Researcher: The target is uL24, a protein of the large ribosomal subunit of Candida albicans. The site is mostly helical, with adjoining strands and loops.

The target sequence is: MAKISQDVSSSRSKARKAYFTASSVERRVLLSAPLSKELRQQYNVKSLPIRQNDEVLVVRGSKKGSEGKVNSVYRLKFAIQVDKLQKEKSNGASVPINIHPSKVVITKLHLDKDRKALIQRKGGKAE

The binder is a nanobody that starts as: QVQLVESGGGLVQAGGSLRLSCAASGFIPDNSATGWYRQAPGKQRELVAAINLNDIPGYADFVEGRFTISRGNAKNTVYLQMNSLSVEDTAVYYCATLEVGDDGDLYRYWGQGTQVTVSS

Co-folded model of the target and the binder:
């Protein structure tokens, strides 16, 4: 089956599955989250793409109110996994929960050289 | 399902401005974004700009600060303000939603397009 189809109207209600159809801009927009009010004032930037080791607050969904450090960023699936946010399987084992960046706010930034450069490029203050 | 209606296209002289509108009706998922794309004759459709539900925008490099994507006060309308237009901007402009499905894959749902023609 083709990755992308633009043919007939009868298939419009069912979206075609297409991994790797996202441009870098689309991916960045979907993987970006707003900064907390405190961080926006401190860095003069409203949002950033989420990075591993950022800390986030979940503001929507079943885990609303939870906080934690970002352990993983799955760019191909547009999801993050946050430390200690897990669900139990019927056998008692815990597995990570995937969370979409639109449901979180960044509350602490992991800063490295690349992150500081990004903040400056967006017109903010990296210090 | 979402339905998209573009408007605001037309004929404009080089150096001029147009504002495109994309009105959505129906359900808009939490994990979506809205994008503006364009397709010139004989060329592939390319992203111009996108904005997510937290109003975080992104732009293609060729925009070079000339275009601004924004969301209206009613959250179901997204605008593309196009300034300093040149003949190279002539294309059909399409609005689309970008939705992350339950399987984690990305899907695009297209509007019908609006023609923008820039004369020299």
């Amino acid at each position: 089956m083709a990755k992308i189809s633009q043919d007939v109207s009868s298939s419009r209600s069912k979206a075609r599955k297409a991994y790797f159809t996202a441009s870098s801009v689309e991916r960045r927009v979907l993987l970006s989250a707003p900064l907390s009010k405190e961080l926006r004032q401190q860095y003069n930037v409203k949002s950033l793409p989420i990075r591993q080791n950022d800390e986030v607050l979940v503001v929507r969904g079943s885990k609303k109110g939870s906080e934690g450090k970002v352990n993983s960023v799955y760019r191909l699936k547009f999801a993050i996994q946050v430390d200690k946010l897990q669900k139990e399987k019927s056998n008692g084992a815990s597995v990570p929960i995937n969370i979409h960046p639109s449901k979180v706010v960044i509350t602490k930034l992991h800063l490295d050289k690349d992150r500081k450069a990004l903040i400056q490029r967006k017109g903010g203050k990296a210090e | 399902q979402v339905q998209l209606v573009e408007s605001g296209g037309g004929l404009v002289q080089a150096g001029g401005s147009l504002r495109l509108s994309c009105a959505a009706s129906g359900f808009i998922p939490d994990n979506s974004a809205t994008g503006w794309y364009r397709q010139a004759p004989g060329k592939q459709r390319e992203l111009v700009a996108a904005i997510n539900l937290n109003d975080i925008p992104g732009y293609a490099d060729f925009v070079e600060g000339r275009f601004t994507i924004s969301r209206g006060n009613a959250k179901n309308t997204v605008y593309l303000q196009m300034n300093s237009l040149s003949v190279e901007d002539t294309a059909v402009y399409y609005c689309a939603t970008l939705e992350v499905g339950d399987d984690g894959d990305l899907y695009r749902y297209w509007g019908q397009g609006t023609q923008v023609t820039v004369s020299s």

How do they meet?

Modeller: Numbering sequentially along each chain, not by an antibody scheme, CDR1 lies by target His100 and Ser102, CDR2 by target Val29 to Pro34, and CDR3 around target Ala22 and Phe78. Framework and CDR3 residues meet target Glu26. All structures and binding effects here are computed, and none has been checked by experiment.

Researcher: What does the first round, Asn31→Thr/Gly58→Trp, do?

Modeller: Predicted affinity decreases sharply against the start, which stays the reference, our best design so far. Binder Asn31 originally rests on target His100, while Gly58 grazes target Val25, Arg28 and Val29. The variant cannot be placed reliably. Tryptophan may crowd that helix, but neither substitution is tested alone.

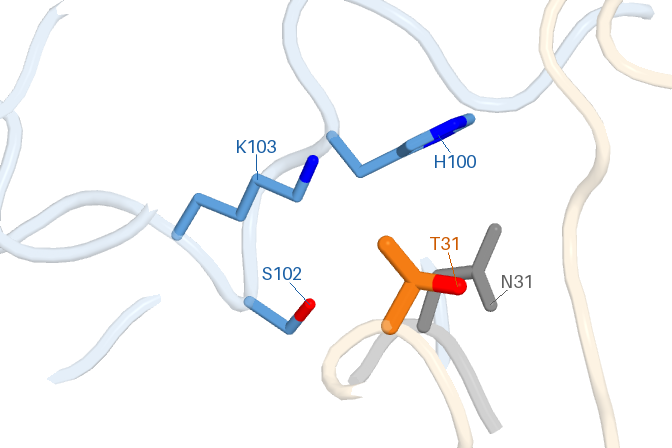
Asn31→Thr is shown with the old side chain gray, the new one orange, and target His100, Ser102 and Lys103 blue. Only one of the repeated predictions is pictured each time, with dashes for its possible hydrogen bonds; the text follows the consensus of the predictions, so the two can differ.

Researcher: And Asn31→Ile/Leu98→Lys?

Modeller: That is predicted to bind far worse. The isoleucine touches target His100 and Lys103, and the lysine forms a salt bridge with target Glu26. However, binder Tyr37, Ala50 and Leu106 lose their packing on target Glu26, Val29 and Leu30, respectively. A new charge pair may not repay that disruption.

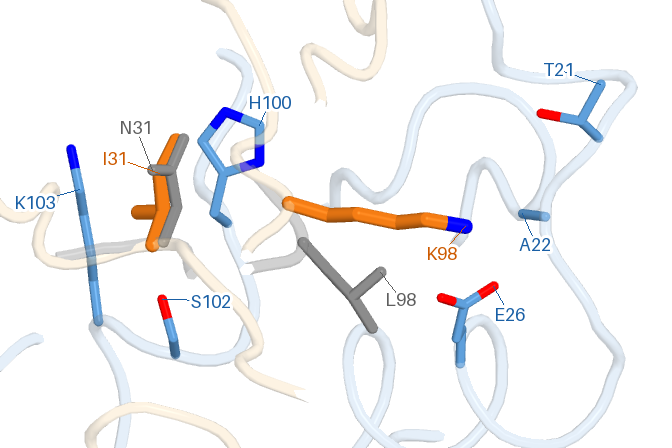
Asn31→Ile/Leu98→Lys is shown with target Glu26, His100 and Lys103.

Researcher: What about Gly104→Arg in CDR3?

Modeller: It ranks about the same. Glycine only brushes the target, whereas arginine lies against target Lys77 and Asn98. Binder Asn54 loses its hydrogen bond to target Arg60, so gains and losses may cancel.

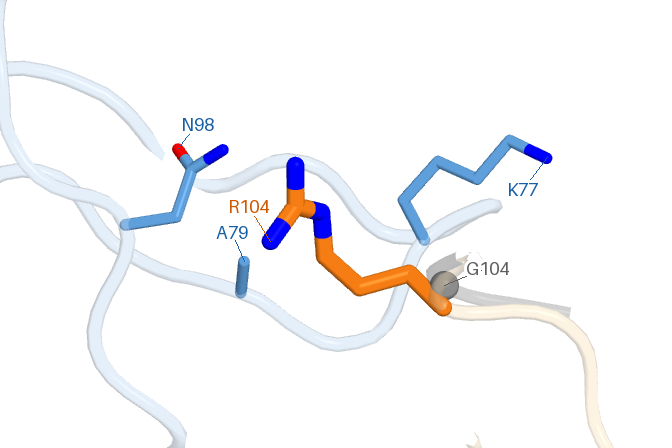
Gly104→Arg appears beside target Lys77, Ala79 and Asn98.

Researcher: Next door, Asp105→Ser?

Modeller: Predicted affinity increases, making this the reference. Aspartate's salt bridge to target Lys77 gives way to serine packing against target Tyr19. A small neutral group may cost less to remove from water than a carboxylate does.

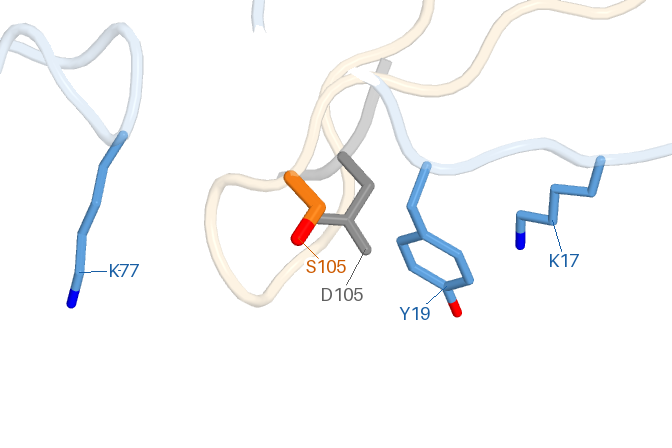
Asp105→Ser is drawn with target Lys17, Tyr19 and Lys77.

Researcher: With Ser105 kept, how does Pro57→Asp/Arg108→His fare?

Modeller: It ranks worse. Binder position 57 skims target Val29 either way. In CDR3, histidine keeps arginine's contact with target Phe20 but replaces its salt bridge to target Glu26 with a hydrogen bond. Histidine is mostly neutral, so lost charge pairing is a plausible, though not isolated, cause.

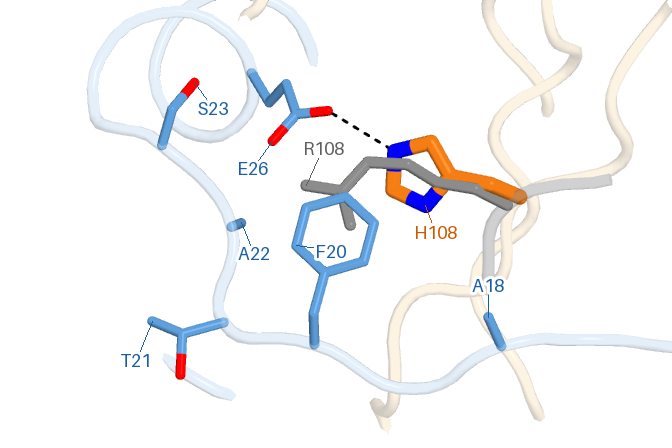
Arg108→His is shown with target Phe20, Thr21 and Glu26.

Researcher: What happens with Tyr109→Asp?

Modeller: Predicted affinity is essentially unchanged. This CDR3 position trades packing on target Lys17 for a salt bridge with target Arg16, apparently an even exchange. The reference stands.

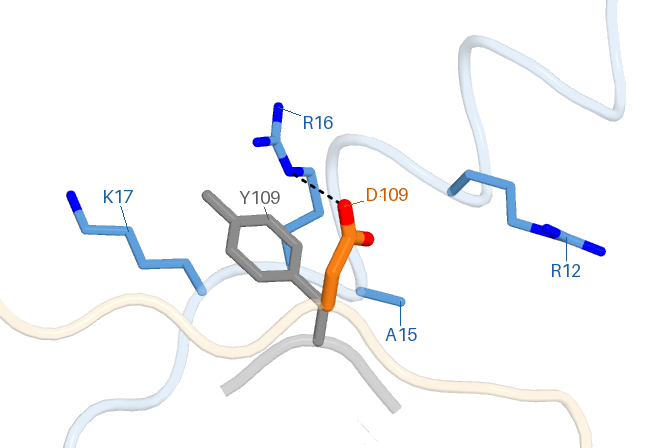
Tyr109→Asp appears with target Arg16 and Lys17.

Researcher: And Asn52→Val/Ile56→His in CDR2?

Modeller: The pair is predicted to bind much worse. Valine still touches target Val29 but cannot make asparagine's side-chain hydrogen bond to its backbone. Isoleucine covers target Ser32, Ala33, Pro34 and Ser47; histidine leaves Ala33 and Pro34, although it gains hydrogen bonds. The binder shifts, and CDR1 loses contact with target His100 and Ser102. One or both original residues probably help seat the nanobody.

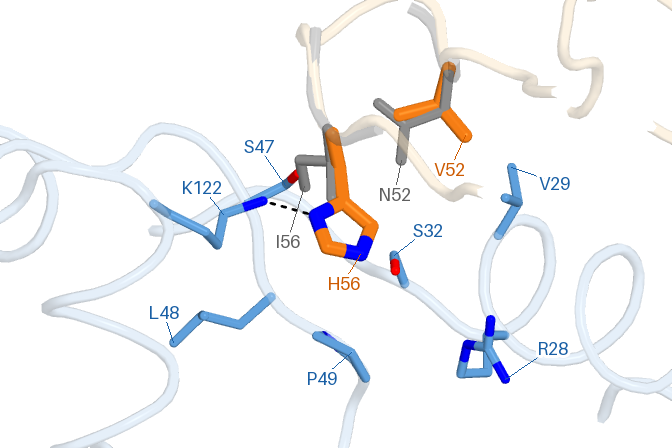
Asn52→Val/Ile56→His is shown near target Val29, Ser32 and Ser47, with the old binder laid onto the new pose.

Researcher: Back in CDR3, Val100→Ile/Tyr107→Ile?

Modeller: The ranking holds level. Binder position 100 keeps target Phe78 and adds target His100, while position 107 stays against target Tyr19. Isoleucine seems to preserve the hydrophobic packing at both, but neither is carried forward.

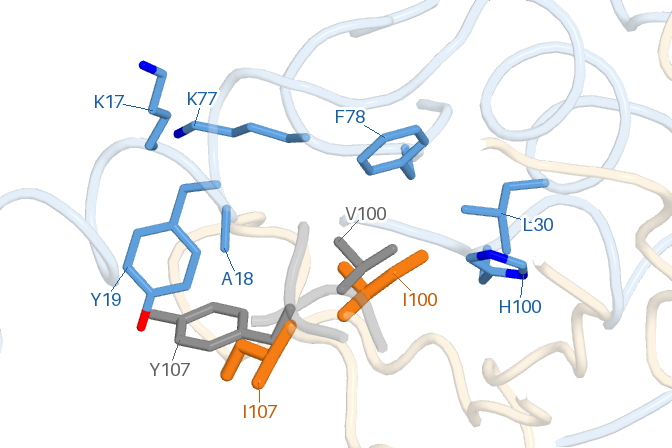
Val100→Ile/Tyr107→Ile is drawn with target Tyr19, Phe78 and His100.

Researcher: What does Pro57→Leu do?

Modeller: It is predicted to bind about as well, so proline stays. A glancing contact becomes a backbone hydrogen bond to target Arg28, perhaps offset by binder Ala50 and Ile56 losing their packing on target Val29 and Pro34.

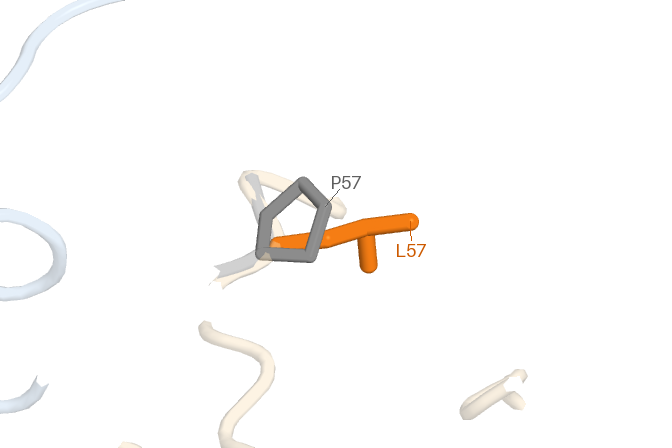
Pro57→Leu is shown with no target residue close enough to draw.

Researcher: And Ala33→Leu in CDR1?

Modeller: It ranks better and becomes the reference. Alanine scarcely reaches target Val29 and Leu30, whereas leucine packs against both and target Glu26. The binder shifts, and its Ala50 and Leu106 give up contacts on that patch. The longer aliphatic chain probably covers this largely hydrophobic helix face more effectively.

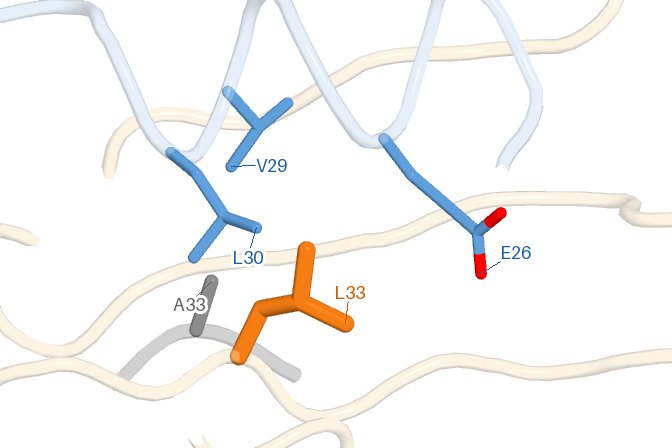
Ala33→Leu appears with target Glu26, Val29 and Leu30.

Researcher: On top of Leu33 and Ser105, what about Leu106→Ile?

Modeller: Predicted affinity barely moves, and leucine stays. The pose adjusts, with this CDR3 residue exchanging target Ala18 for Ala22 while keeping target Phe78. Either branching pattern seems to fit.

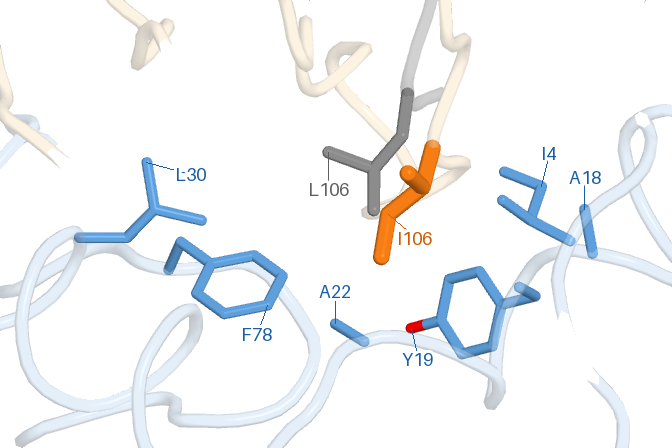
Leu106→Ile is shown with target Ala18, Ala22 and Phe78.

Researcher: How does Val100→Phe compare?

Modeller: Predicted affinity decreases. Phenylalanine touches target Leu30 and Phe78 as valine does, but the binder moves. Its Leu106 loses target Ala18 and Phe78, and its Asn31 loses a hydrogen bond to target His100. Since isoleucine is tolerated in an earlier pair, the ring may exceed the available room.

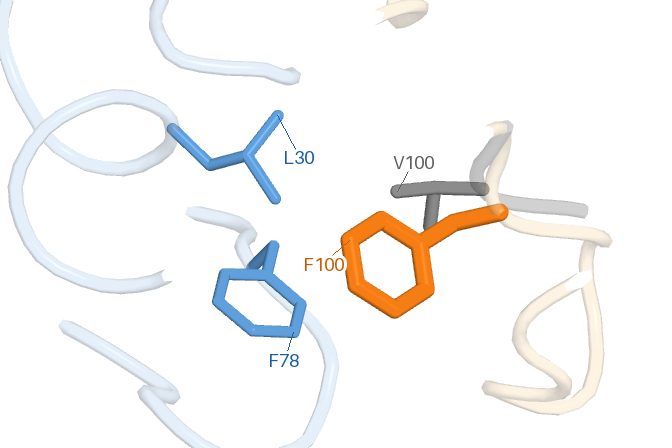
Val100→Phe is drawn with target Leu30 and Phe78, with the old binder laid onto the new pose.

Researcher: What comes of Leu53→Tyr/Asp102→Tyr?

Modeller: It is predicted to bind slightly better, and both substitutions enter the reference. In CDR2, Tyr53 lies against target Arg60, where leucine has no lasting contact. Binder position 102, in CDR3, has no stable partner before or after. Binder Asp30 gains a salt bridge to target Lys103, while Asn31 loses its hydrogen bond to target His100. Aromatic rings pack well against arginine, which may help, but the credit cannot be divided.

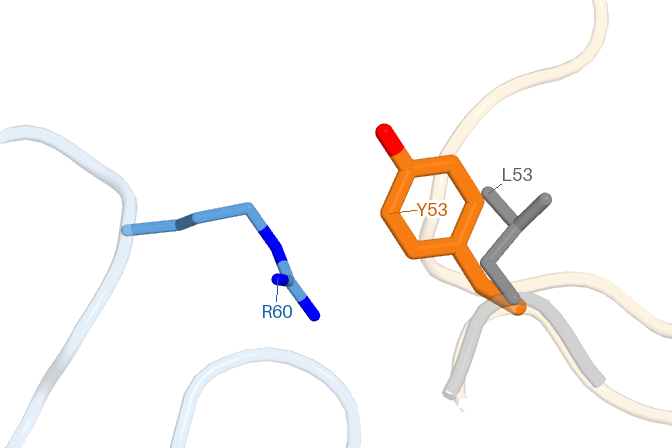
Leu53→Tyr appears beside target Arg60.

Researcher: And Asp55→Gly?

Modeller: It ranks about level and is not kept. Neither residue at this CDR2 position engages the target consistently, which probably explains the indifference.

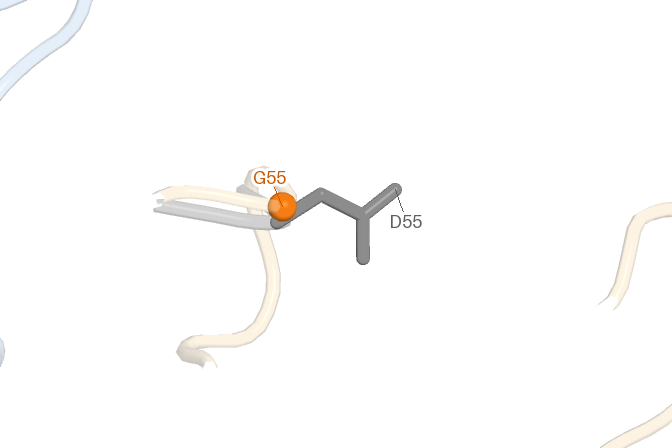
Asp55→Gly is shown with no target residue within drawing distance.

Researcher: What about Tyr53→Phe?

Modeller: Predicted affinity is much the same, so tyrosine remains. Both rings rest on target Arg60, suggesting that the hydroxyl adds little.

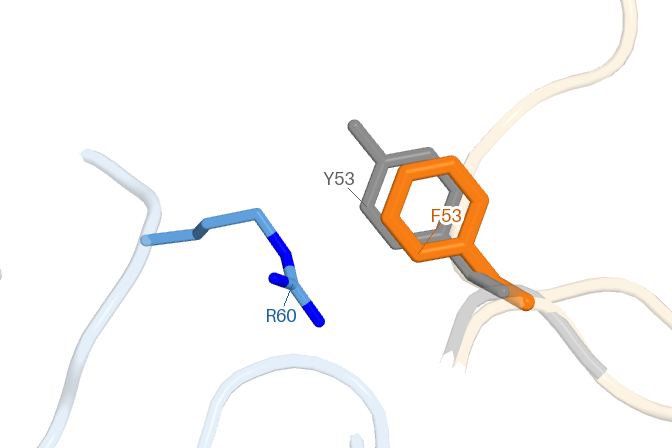
Tyr53→Phe is drawn beside target Arg60.

Researcher: How does Asp30→Gln/Leu98→Phe fare?

Modeller: It is predicted to bind worse. Glutamine keeps the backbone hydrogen bond to target Ser102 but loses aspartate's salt bridges to target Arg60 and Lys103. Phenylalanine stays on target Glu26 and adds target Phe20, yet the pose shifts and binder Arg108 loses its salt bridge to Glu26. Either substitution could be responsible.

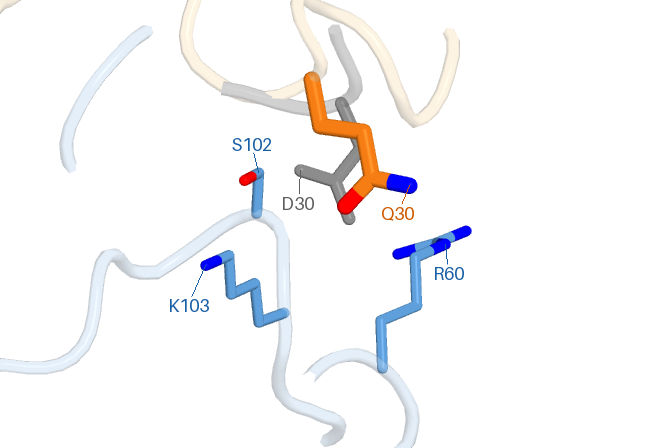
Asp30→Gln is shown with target Arg60, Ser102 and Lys103.

Researcher: Which design is best overall?

Modeller: The one carrying Ala33→Leu/Leu53→Tyr/Asp102→Tyr/Asp105→Ser. It ranks far better than the start, and its interface is predicted with confidence.

Its sequence is: QVQLVESGGGLVQAGGSLRLSCAASGFIPDNSLTGWYRQAPGKQRELVAAINYNDIPGYADFVEGRFTISRGNAKNTVYLQMNSLSVEDTAVYYCATLEVGYDGSLYRYWGQGTQVTVSS

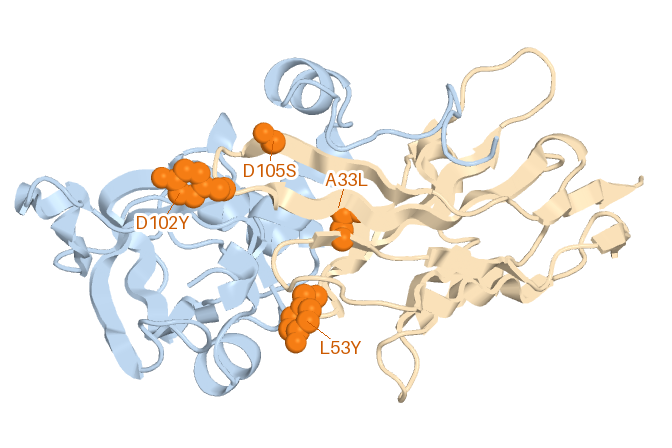
The whole final complex shows the target pale blue, the binder pale orange, and side chains that differ from the start as orange spheres.

Researcher: So what does this target want from a binder?

Modeller: The predictions favor aliphatic coverage of target Val29, Leu30 and Phe78, supplied by binder Leu33 and by medium-sized side chains at 100 and 106. They also prefer small, neutral serine to aspartate at binder 105. Leu33 and Ser105 have the clearest support, since each improves the ranking alone.

Around that core, with evidence only from paired substitutions, they favor binder Arg108 against target Glu26, an acid at binder 30 facing target Arg60 and Lys103, binder Asn52 bonding to the target backbone, and hydrophobic Ile56 on the target strands. An aromatic ring at binder 53 may add a little. Framework Tyr37 and Leu47 also cover target Glu26, but are never varied.

The predictions argue against phenylalanine at binder 100 and, less certainly, against tryptophan at 58 or replacing Asn31 or Leu98. New contacts tend not to pay in these models when they displace the packing and charge pairs that seat the binder.